Student: The target is a head-tail adaptor protein from Bacillota: MFNQPVYNDGVCEIYRLDENDERVVKHTGIRFQKRILGFKRFYAAQAAQTDIARVIRIPHIIGIDAHDYVEITGEGIYEVIQSQDILDFTPNPIDLTLRQLEMHT

The starting antibody Fv, numbered sequentially along each chain, is: VH: EVQLVESGGGLVKPGGSLKLSCAASGFTFSDYYMSWVRQTPEKRLEWVATINRYGSSTYYPDSVKGRFTISRDNAKNSLYLQMSSLRSEDTAMYYCARRSPVRTRHGRRTYWGQGTSVTVSS VL: EIVLTQSPALMAASPGEKVTITCSVSLSIDSDDLFWYQQKSETSPKPWIYGASNLASGVPVRFSGSGSGTSYSLTISSMEAEDAATYYCQQDKGNPWTFGGGTKLEIK

The two are predicted to dock like this:
């Protein structure tokens, strides 16, 4: 139990869209930790001309692709811009850089 | 397969009230925005109301604002339209519509039910 | 409010004729937000073309959609009797939705 992120900031579901734009769930019930958007990620988003709303850290999960969708319970729907393995921990968590598509309002 | 079945239409006098229902099946209801759209006897299509996935935000055109209330019960997979202070111009076929919560390169794709008829007449 | 104006309101075409129906939009919109519906007598409108140019499932390939900005069209390359219907354009940039007045297409 040493040196692990605390995934207490919410719950999300990760999915893709099929050819008819219907939701196909990849992973459900994923707890996450909020991360601060650092300069490196900020400038990469500016170079890609996209608005980044947040970064979340999740446990190690294989098969997350750019342009997958993330629904954060109580917050809304985001698009995955980038995923990065975080080597500071064992097993390696993943940081997802997210663009907001829909807000819970 | 997506199914939207409207009910509760009928004949009502001006100034009256009516509550429409829409039963949804074949998809995860709580994943979608829902809307009501109506078609007048002159065949004009008009948007009537939209509700977000949670029921926390609702939207109406000026023609019905203050008289109509859209609501949903996600536990029952049901959408509702409470209509009050009905006028003759509210006479129409009322359609329940499922609307995508996200805009994609394909826009916000929409599926329609079969409709329920409302007639407002003396 | 974004106003959609369809032209013509009524037309007839012989079997095999090319048919073009237009939809003018009062403000420039993204073509991804432009939709077409087909409605036959006594039925609900059916999704026909989404995102200006993408055919809905089951729509014959003789149909096509095109356009951008303020000008959109639905084209039937060769009219068939089953294509007689009313066609509506619609925009959904967000609330409010607006619809064109419809084009009634009859077979000669």
């Amino acid at each position: 139990m040493f040196n692990q992120p605390v995934y207490n900031d919410g719950v999300c579901e990760i999915y893709r869209l099929d050819e008819n734009d219907e939701r196909v769930v990849k992973h459900t019930g994923i707890r996450f930790q909020k991360r601060i958007l650092g300069f490196k990620r900020f400038y990469a988003a500016q170079a890609a001309q996209t608005d980044i709303a947040r970064v979340i850290r999740i446990p190690h999960i294989i098969g997350i692709d750019a342009h997958d969708y993330v629904e954060i319970t109580g917050e809304g729907i985001y698009e995955v811009i980038q995923s990065q393995d975080i080597l500071d921990f064992t097993p390696n968590p993943i940081d997802l850089t997210l663009r907001q598509l829909e807000m819970h309002t | 397969e997506v199914q939207l079945v409207e009910s509760g239409g009928g004949l009502v006098k001006p100034g009256g009230s009516l509550k429409l229902s829409c039963a949804a099946s074949g998809f995860t209801f709580s994943d979608y925005y829902m809307s009501w759209v109506r078609q007048t006897p002159e065949k004009r299509l008009e948007w009537v109301a939209t509700i977000n996935r949670y029921g926390s935000s609702t939207y109406y055109p000026d023609s019905v604002k203050g008289r109509f209330t859209i609501s949903r019960d996600n536990a029952k997979n049901s959408l509702y339209l409470q209509m009050s202070s009905l006028r003759s111009e509210d006479t129409a076929m009322y359609y329940c519509a499922r609307r995508s919560p996200v805009r994609t390169r394909h826009g916000r794709r929409t599926y329609w039910g079969q409709g329920t008829s409302v007639t407002v007449s003396s | 409010e974004i106003v959609l104006t369809q032209s013509p309101a009524l037309m007839a075409a012989s079997p095999g004729e090319k048919v073009t129906i237009t939809c003018s939009v009062s403000l420039s919109i993204d073509s991804d937000d432009l939709f077409w519906y087909q409605q036959k007598s006594e039925t609900s409108p059916k999704p026909w073309i989404y995102g200006a140019s993408n055919l809905a499932s089951g729509v014959p390939v003789r149909f096509s959609g095109s356009g951008s900005g303020t000008s959109y069209s639905l084209t039937i390359s060769s009219m068939e009797a089953e294509d007689a219907a009313t066609y509506y354009c619609q925009q959904d940039k967000g609330n409010p939705w607006t619809f064109g007045g419809g084009t009634k297409l009859e077979i000669k």

Where do they meet?

Tutor: All structures and outcomes here are unverified model predictions. The heavy chain covers the target's polar Asn20–Arg23 stretch, acidic Glu71 and Glu102, and hydrophobic Ile77 and Leu101.

Student: What about threonine in place of heavy-chain Ser57 and aspartate in place of Thr104?

Tutor: Ser57 hydrogen-bonds to the target's Thr105 backbone; Thr104 grazes its Leu17, Asp21 and Tyr69. The predicted loss is large, with no reliable placement. The added negative charge may repel Asp21.

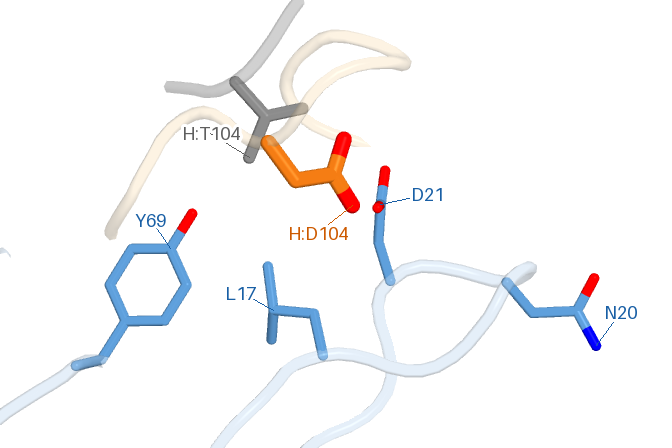
Aspartate replacing heavy-chain Thr104 near target Leu17, Asp21 and Tyr69, overlaid on the earlier pose (old side chain gray, new orange, target blue). Only one of the repeated predictions is pictured each time, with dashes for its possible hydrogen bonds; the discussion ignores those that don't recur across predictions.

Student: And glycine in place of heavy-chain Arg53, with serine in place of Arg109?

Tutor: Arg53 forms salt bridges with target Glu71 and Glu102 and rests against Ile77, near the like-charged Arg23. Arg109 lies against target Asn20 and Asp21. This variant scores far below the start and docks uncertainly, probably missing two positive charges on an acidic surface.

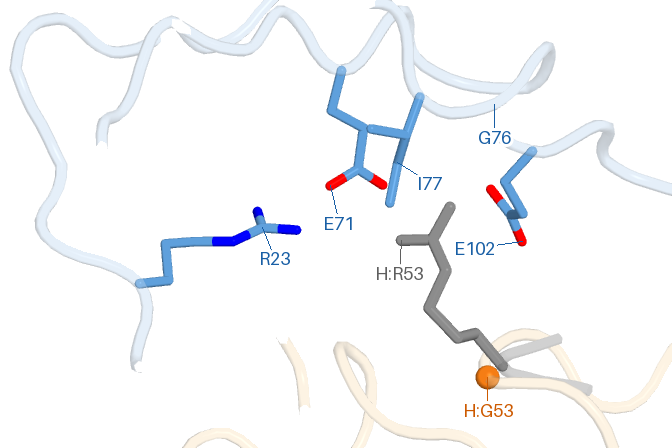
Glycine replacing heavy-chain Arg53 near target Glu71, Ile77 and Glu102, overlaid on the earlier pose.

Student: Phenylalanine in place of heavy-chain Tyr32, and serine in place of His106?

Tutor: Tyr32 hydrogen-bonds to target Glu22; His106 has no lasting contact. The modelled interface improves greatly, making this the working design. Phe32 lies against Glu22, and the pose shifts, bringing heavy-chain Tyr33 and Tyr59 against target Met103 and His104. Ser106 makes no lasting contact either. Losing the hydroxyl may let the ring settle better, but neither mutation is isolated.

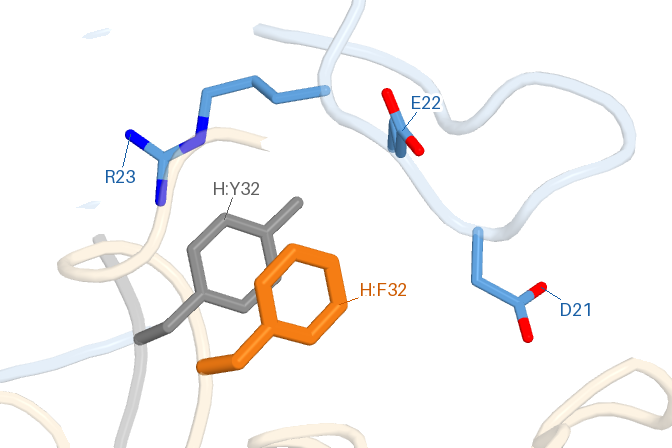
Phenylalanine replacing heavy-chain Tyr32 beside target Asp21, Glu22 and Arg23.

Student: How do leucine in place of heavy-chain Phe27 and isoleucine in place of Tyr33 fare?

Tutor: Phe27 brushes target Glu22. Tyr33 contacts target Glu102 and Met103, hydrogen-bonding to both. The pair is expected to hurt badly, and no dependable pose emerges. Isoleucine's side chain cannot hydrogen-bond, a plausible cause.

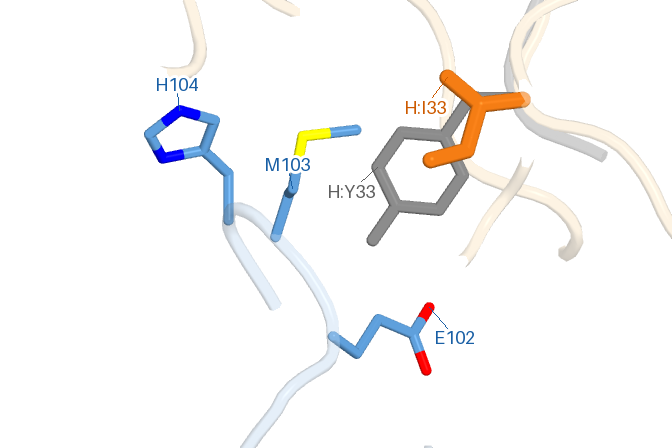
Isoleucine replacing heavy-chain Tyr33 near target Glu102 and Met103, overlaid on the earlier pose.

Student: Suppose we put glycine in place of heavy-chain Arg99 and methionine in place of Arg105?

Tutor: Arg99 skims target Met103, and Arg105 its His67 and Glu79. The variant underperforms heavily in silico. Neither replacement holds a contact, and the binder shifts, breaking heavy-chain Arg53's bridge to target Glu102. These arginines may support the loop's shape or overall charge.

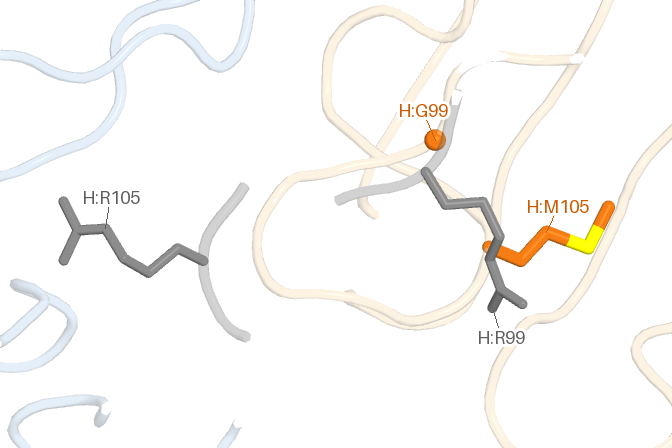
Glycine and methionine replacing heavy-chain Arg99 and Arg105, with the old binder overlaid on the new pose.

Student: What of leucine in place of heavy-chain Pro101, with glutamate in place of light-chain Ala56?

Tutor: Pro101 sits against target Ile77 and shares a backbone hydrogen bond with its Met103; Ala56 has no regular partner. The modelled interface deteriorates sharply, leaving the placement uncertain. Proline's ring may hold the third heavy-chain loop in shape.

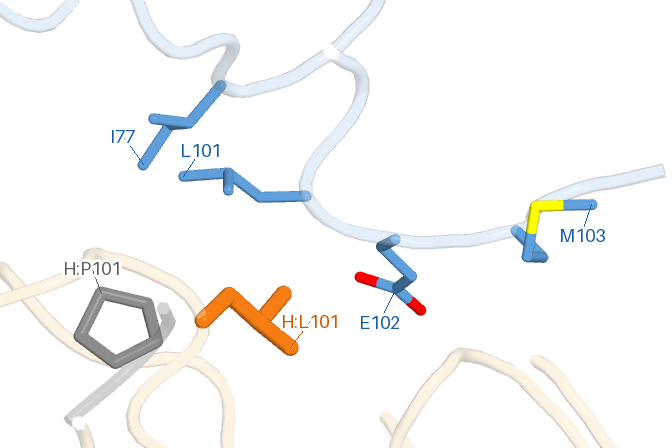
Leucine replacing heavy-chain Pro101 near target Ile77, Leu101 and Met103.

Student: And alanine in place of that Pro101, plus proline in place of heavy-chain Arg105?

Tutor: That changes the same Ile77 contact and the light touch on target His67 and Glu79. It scores far below the working design. Pro105 meets His67, but Ala101 only grazes target Leu101 and Glu102. With larger and smaller replacements both accompanying losses, proline's shape probably matters.

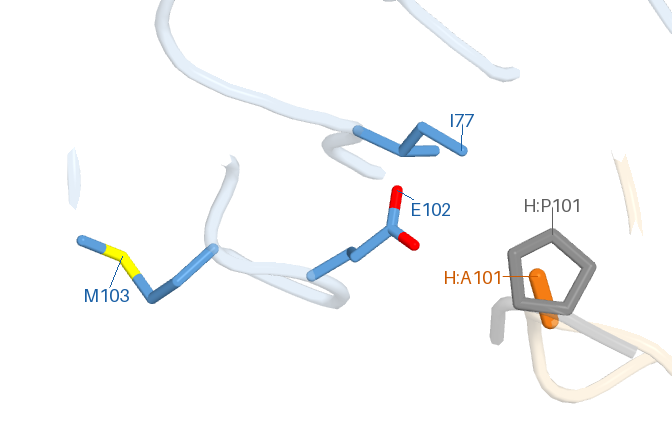
Alanine replacing heavy-chain Pro101 near target Ile77, Glu102 and Met103.

Student: Phenylalanine in place of heavy-chain Tyr54, and lysine in place of Arg103?

Tutor: Tyr54 hydrogen-bonds to target Glu71. Arg103 lies against target Met103 and bonds backbone to backbone with Leu101. There is a predicted gain, so this becomes the working design. Phe54 merely brushes Glu71, and Lys103 target Tyr69. Meanwhile heavy-chain Asp31, Phe32 and Arg109 gain contact with target Arg23, Asp21 and Asn20. A closer fit along that stretch may outweigh the lost bonds.

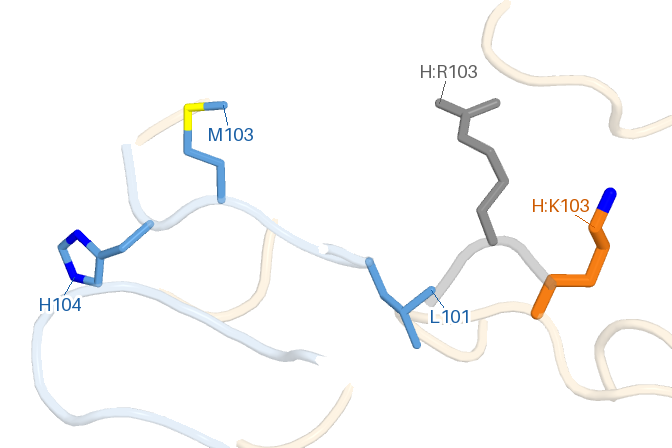
Lysine replacing heavy-chain Arg103 near target Leu101, Met103 and His104.

Student: How about tryptophan in place of heavy-chain Arg109 and phenylalanine in place of Tyr111?

Tutor: Arg109 now runs along target Glu19 to Asp21, making hydrogen bonds, while Tyr111 hydrogen-bonds to Asn20. The result is a large predicted loss. Both new rings lose touch, the pose moves, and heavy-chain Asp31's salt bridge with target Arg23 breaks. This stretch seems to need polar partners at these positions.

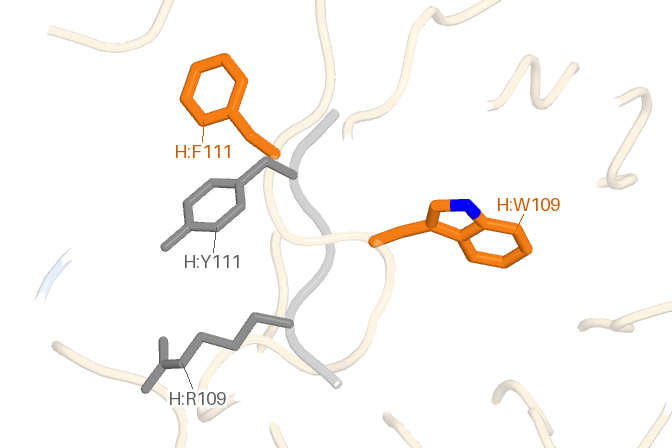
Tryptophan and phenylalanine replacing heavy-chain Arg109 and Tyr111, with the old binder overlaid on the new pose.

Student: What happens with aspartate in place of heavy-chain Phe54 and alanine in place of Arg108?

Tutor: The old residues lightly touch target Glu71 and Asp21, respectively. The variant underperforms in silico. Asp54 makes no lasting contact, and Ala108 still skims Asp21. Heavy-chain Thr104 and Ser106 gain hydrogen bonds to Asp21, but Arg109 loses its bond to target Glu19. Both mutations make the binder more negative, which likely suits this site poorly.

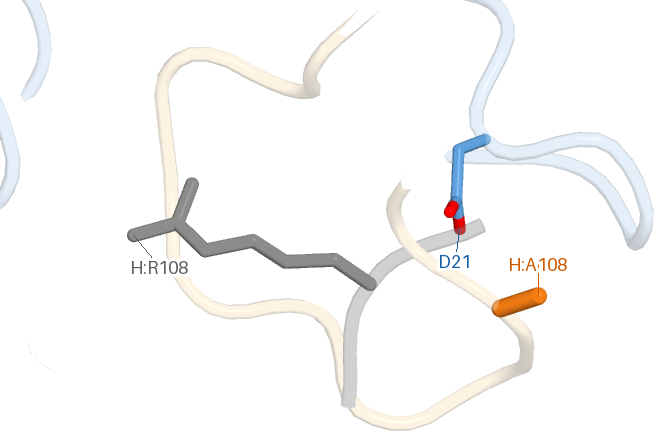
Alanine replacing heavy-chain Arg108 beside target Asp21.

Student: Serine in place of heavy-chain Arg53, and leucine in place of Arg109?

Tutor: Arg53 bridges target Glu71 and Glu102, and Arg109 holds Glu19 to Asp21. Replacing them is expected to hurt severely, and the model finds no convincing arrangement. Presumably neither substitute offers arginine's reach or charge.

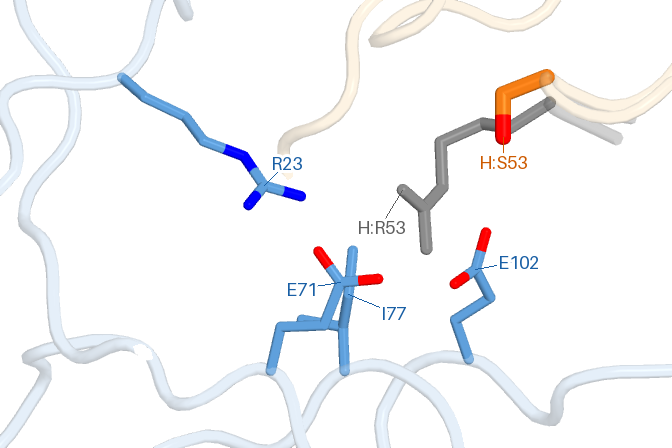
Serine replacing heavy-chain Arg53 near target Glu71, Ile77 and Glu102, overlaid on the earlier pose.

Student: And tyrosine in place of heavy-chain Gly26, with threonine in place of Ser57?

Tutor: Gly26 just reaches target Glu22, and Ser57 now only grazes target Thr105. This scores below the working design. Tyr26 loses its touch, while Thr57 keeps its own. Such small contact changes do not explain the result.

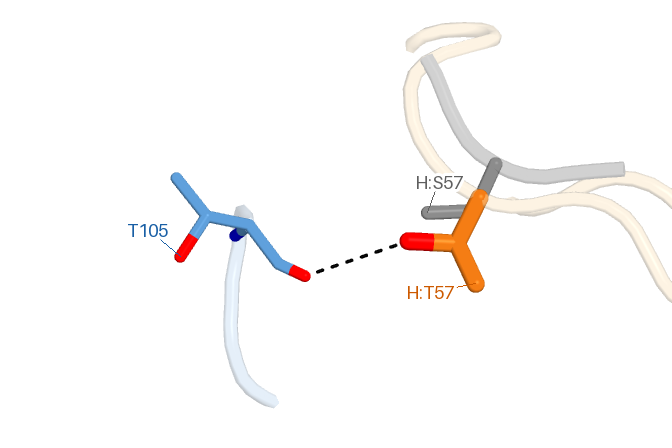
Threonine replacing heavy-chain Ser57 beside target Thr105.

Student: What about alanine in place of heavy-chain Gly26 and tyrosine in place of Phe32?

Tutor: Gly26 brushes target Glu22, and Phe32 rests against Asp21 and Glu22. The modelled interface deteriorates. Ala26 loses contact, Tyr32 only skims the acidic pair, and heavy-chain Tyr111 loses its bond to target Asn20. This fits a preference for phenylalanine, though glycine's backbone freedom may also matter.

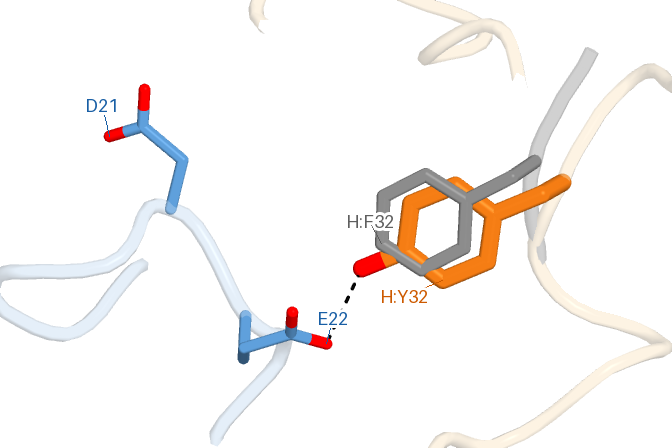
Tyrosine replacing heavy-chain Phe32 beside target Asp21 and Glu22.

Student: Lysine in place of heavy-chain Phe32, and serine in place of Tyr111?

Tutor: Phe32 covers that acidic pair, and Tyr111 hydrogen-bonds to target Asn20. The outcome is a predicted loss. Lys32 gains a salt bridge with target Glu22, but Ser111 falls out of contact, and heavy-chain Arg98 and Arg109 also lose contacts with Asn20. Added charge pairing apparently cannot make up for the lost ring and Asn20 contacts.

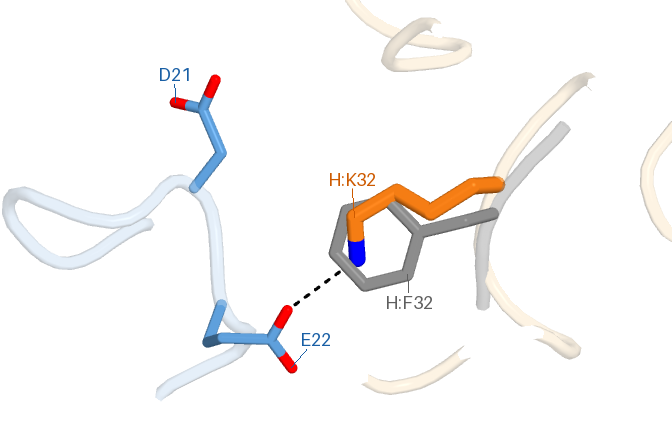
Lysine replacing heavy-chain Phe32 beside target Asp21 and Glu22.

Student: And leucine in place of heavy-chain Arg53, with alanine in place of Ser57?

Tutor: Arg53 pairs with target Glu71 and Glu102; Ser57 brushes target Thr105. The variant underperforms by a wide margin in silico. Leu53 only grazes target Ile77 and Glu102, and Ala57 loses touch. Even with Arg109 kept, the loss is large, suggesting that Arg53's salt bridges matter in their own right.

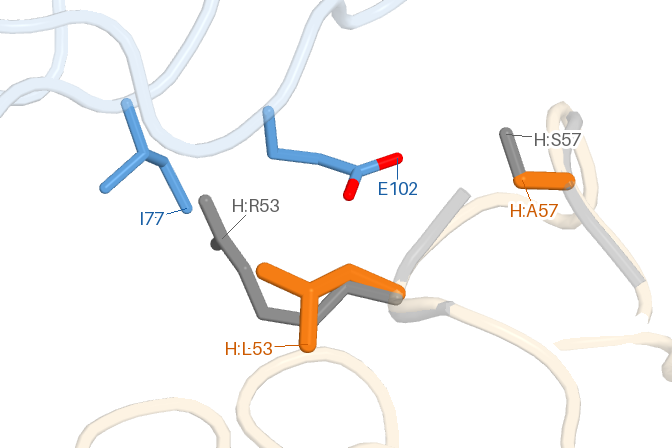
Leucine and alanine replacing heavy-chain Arg53 and Ser57 near target Ile77 and Glu102, with the old binder overlaid on the new pose.

Student: Which design comes out best?

Tutor: The one carrying heavy-chain Phe32, Phe54, Lys103 and Ser106. It scores far above the start, with moderate confidence in its predicted interface: VH: EVQLVESGGGLVKPGGSLKLSCAASGFTFSDFYMSWVRQTPEKRLEWVATINRFGSSTYYPDSVKGRFTISRDNAKNSLYLQMSSLRSEDTAMYYCARRSPVKTRSGRRTYWGQGTSVTVSS VL: EIVLTQSPALMAASPGEKVTITCSVSLSIDSDDLFWYQQKSETSPKPWIYGASNLASGVPVRFSGSGSGTSYSLTISSMEAEDAATYYCQQDKGNPWTFGGGTKLEIK

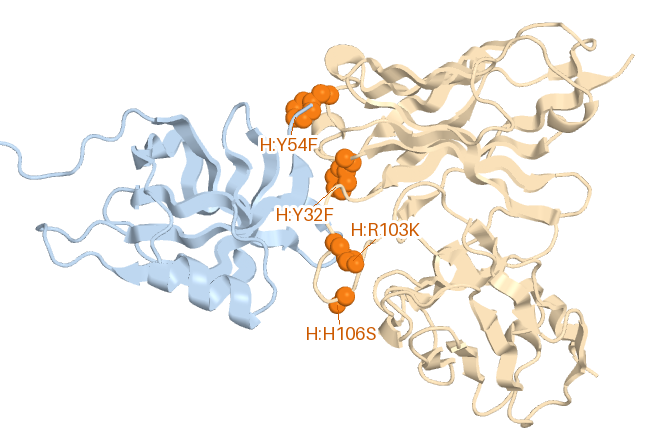
The final complex, target pale blue and binder pale orange, with side chains changed from the start as orange spheres.

Student: So what does this target want?

Tutor: The predictions favor long, positive heavy-chain side chains at its acidic patches: Arg53 for target Glu71 and Glu102, Arg98 for Glu22, and Arg109 along Glu19 to Asp21. Heavy-chain Pro101 and Val102 supply compact hydrophobic cover for target Ile77 and Leu101. Rings suit heavy-chain Phe32 against target Asp21 and Glu22, Tyr33 against Glu102, and Tyr111, whose hydroxyl can bond to Asn20. Heavy-chain Asp31 complements target Arg23.

Because the mutations come in pairs, individual roles remain inferences. Still, the predictions argue against adding acidic residues, trading arginines for neutral side chains, or replacing heavy-chain Pro101 or Gly26.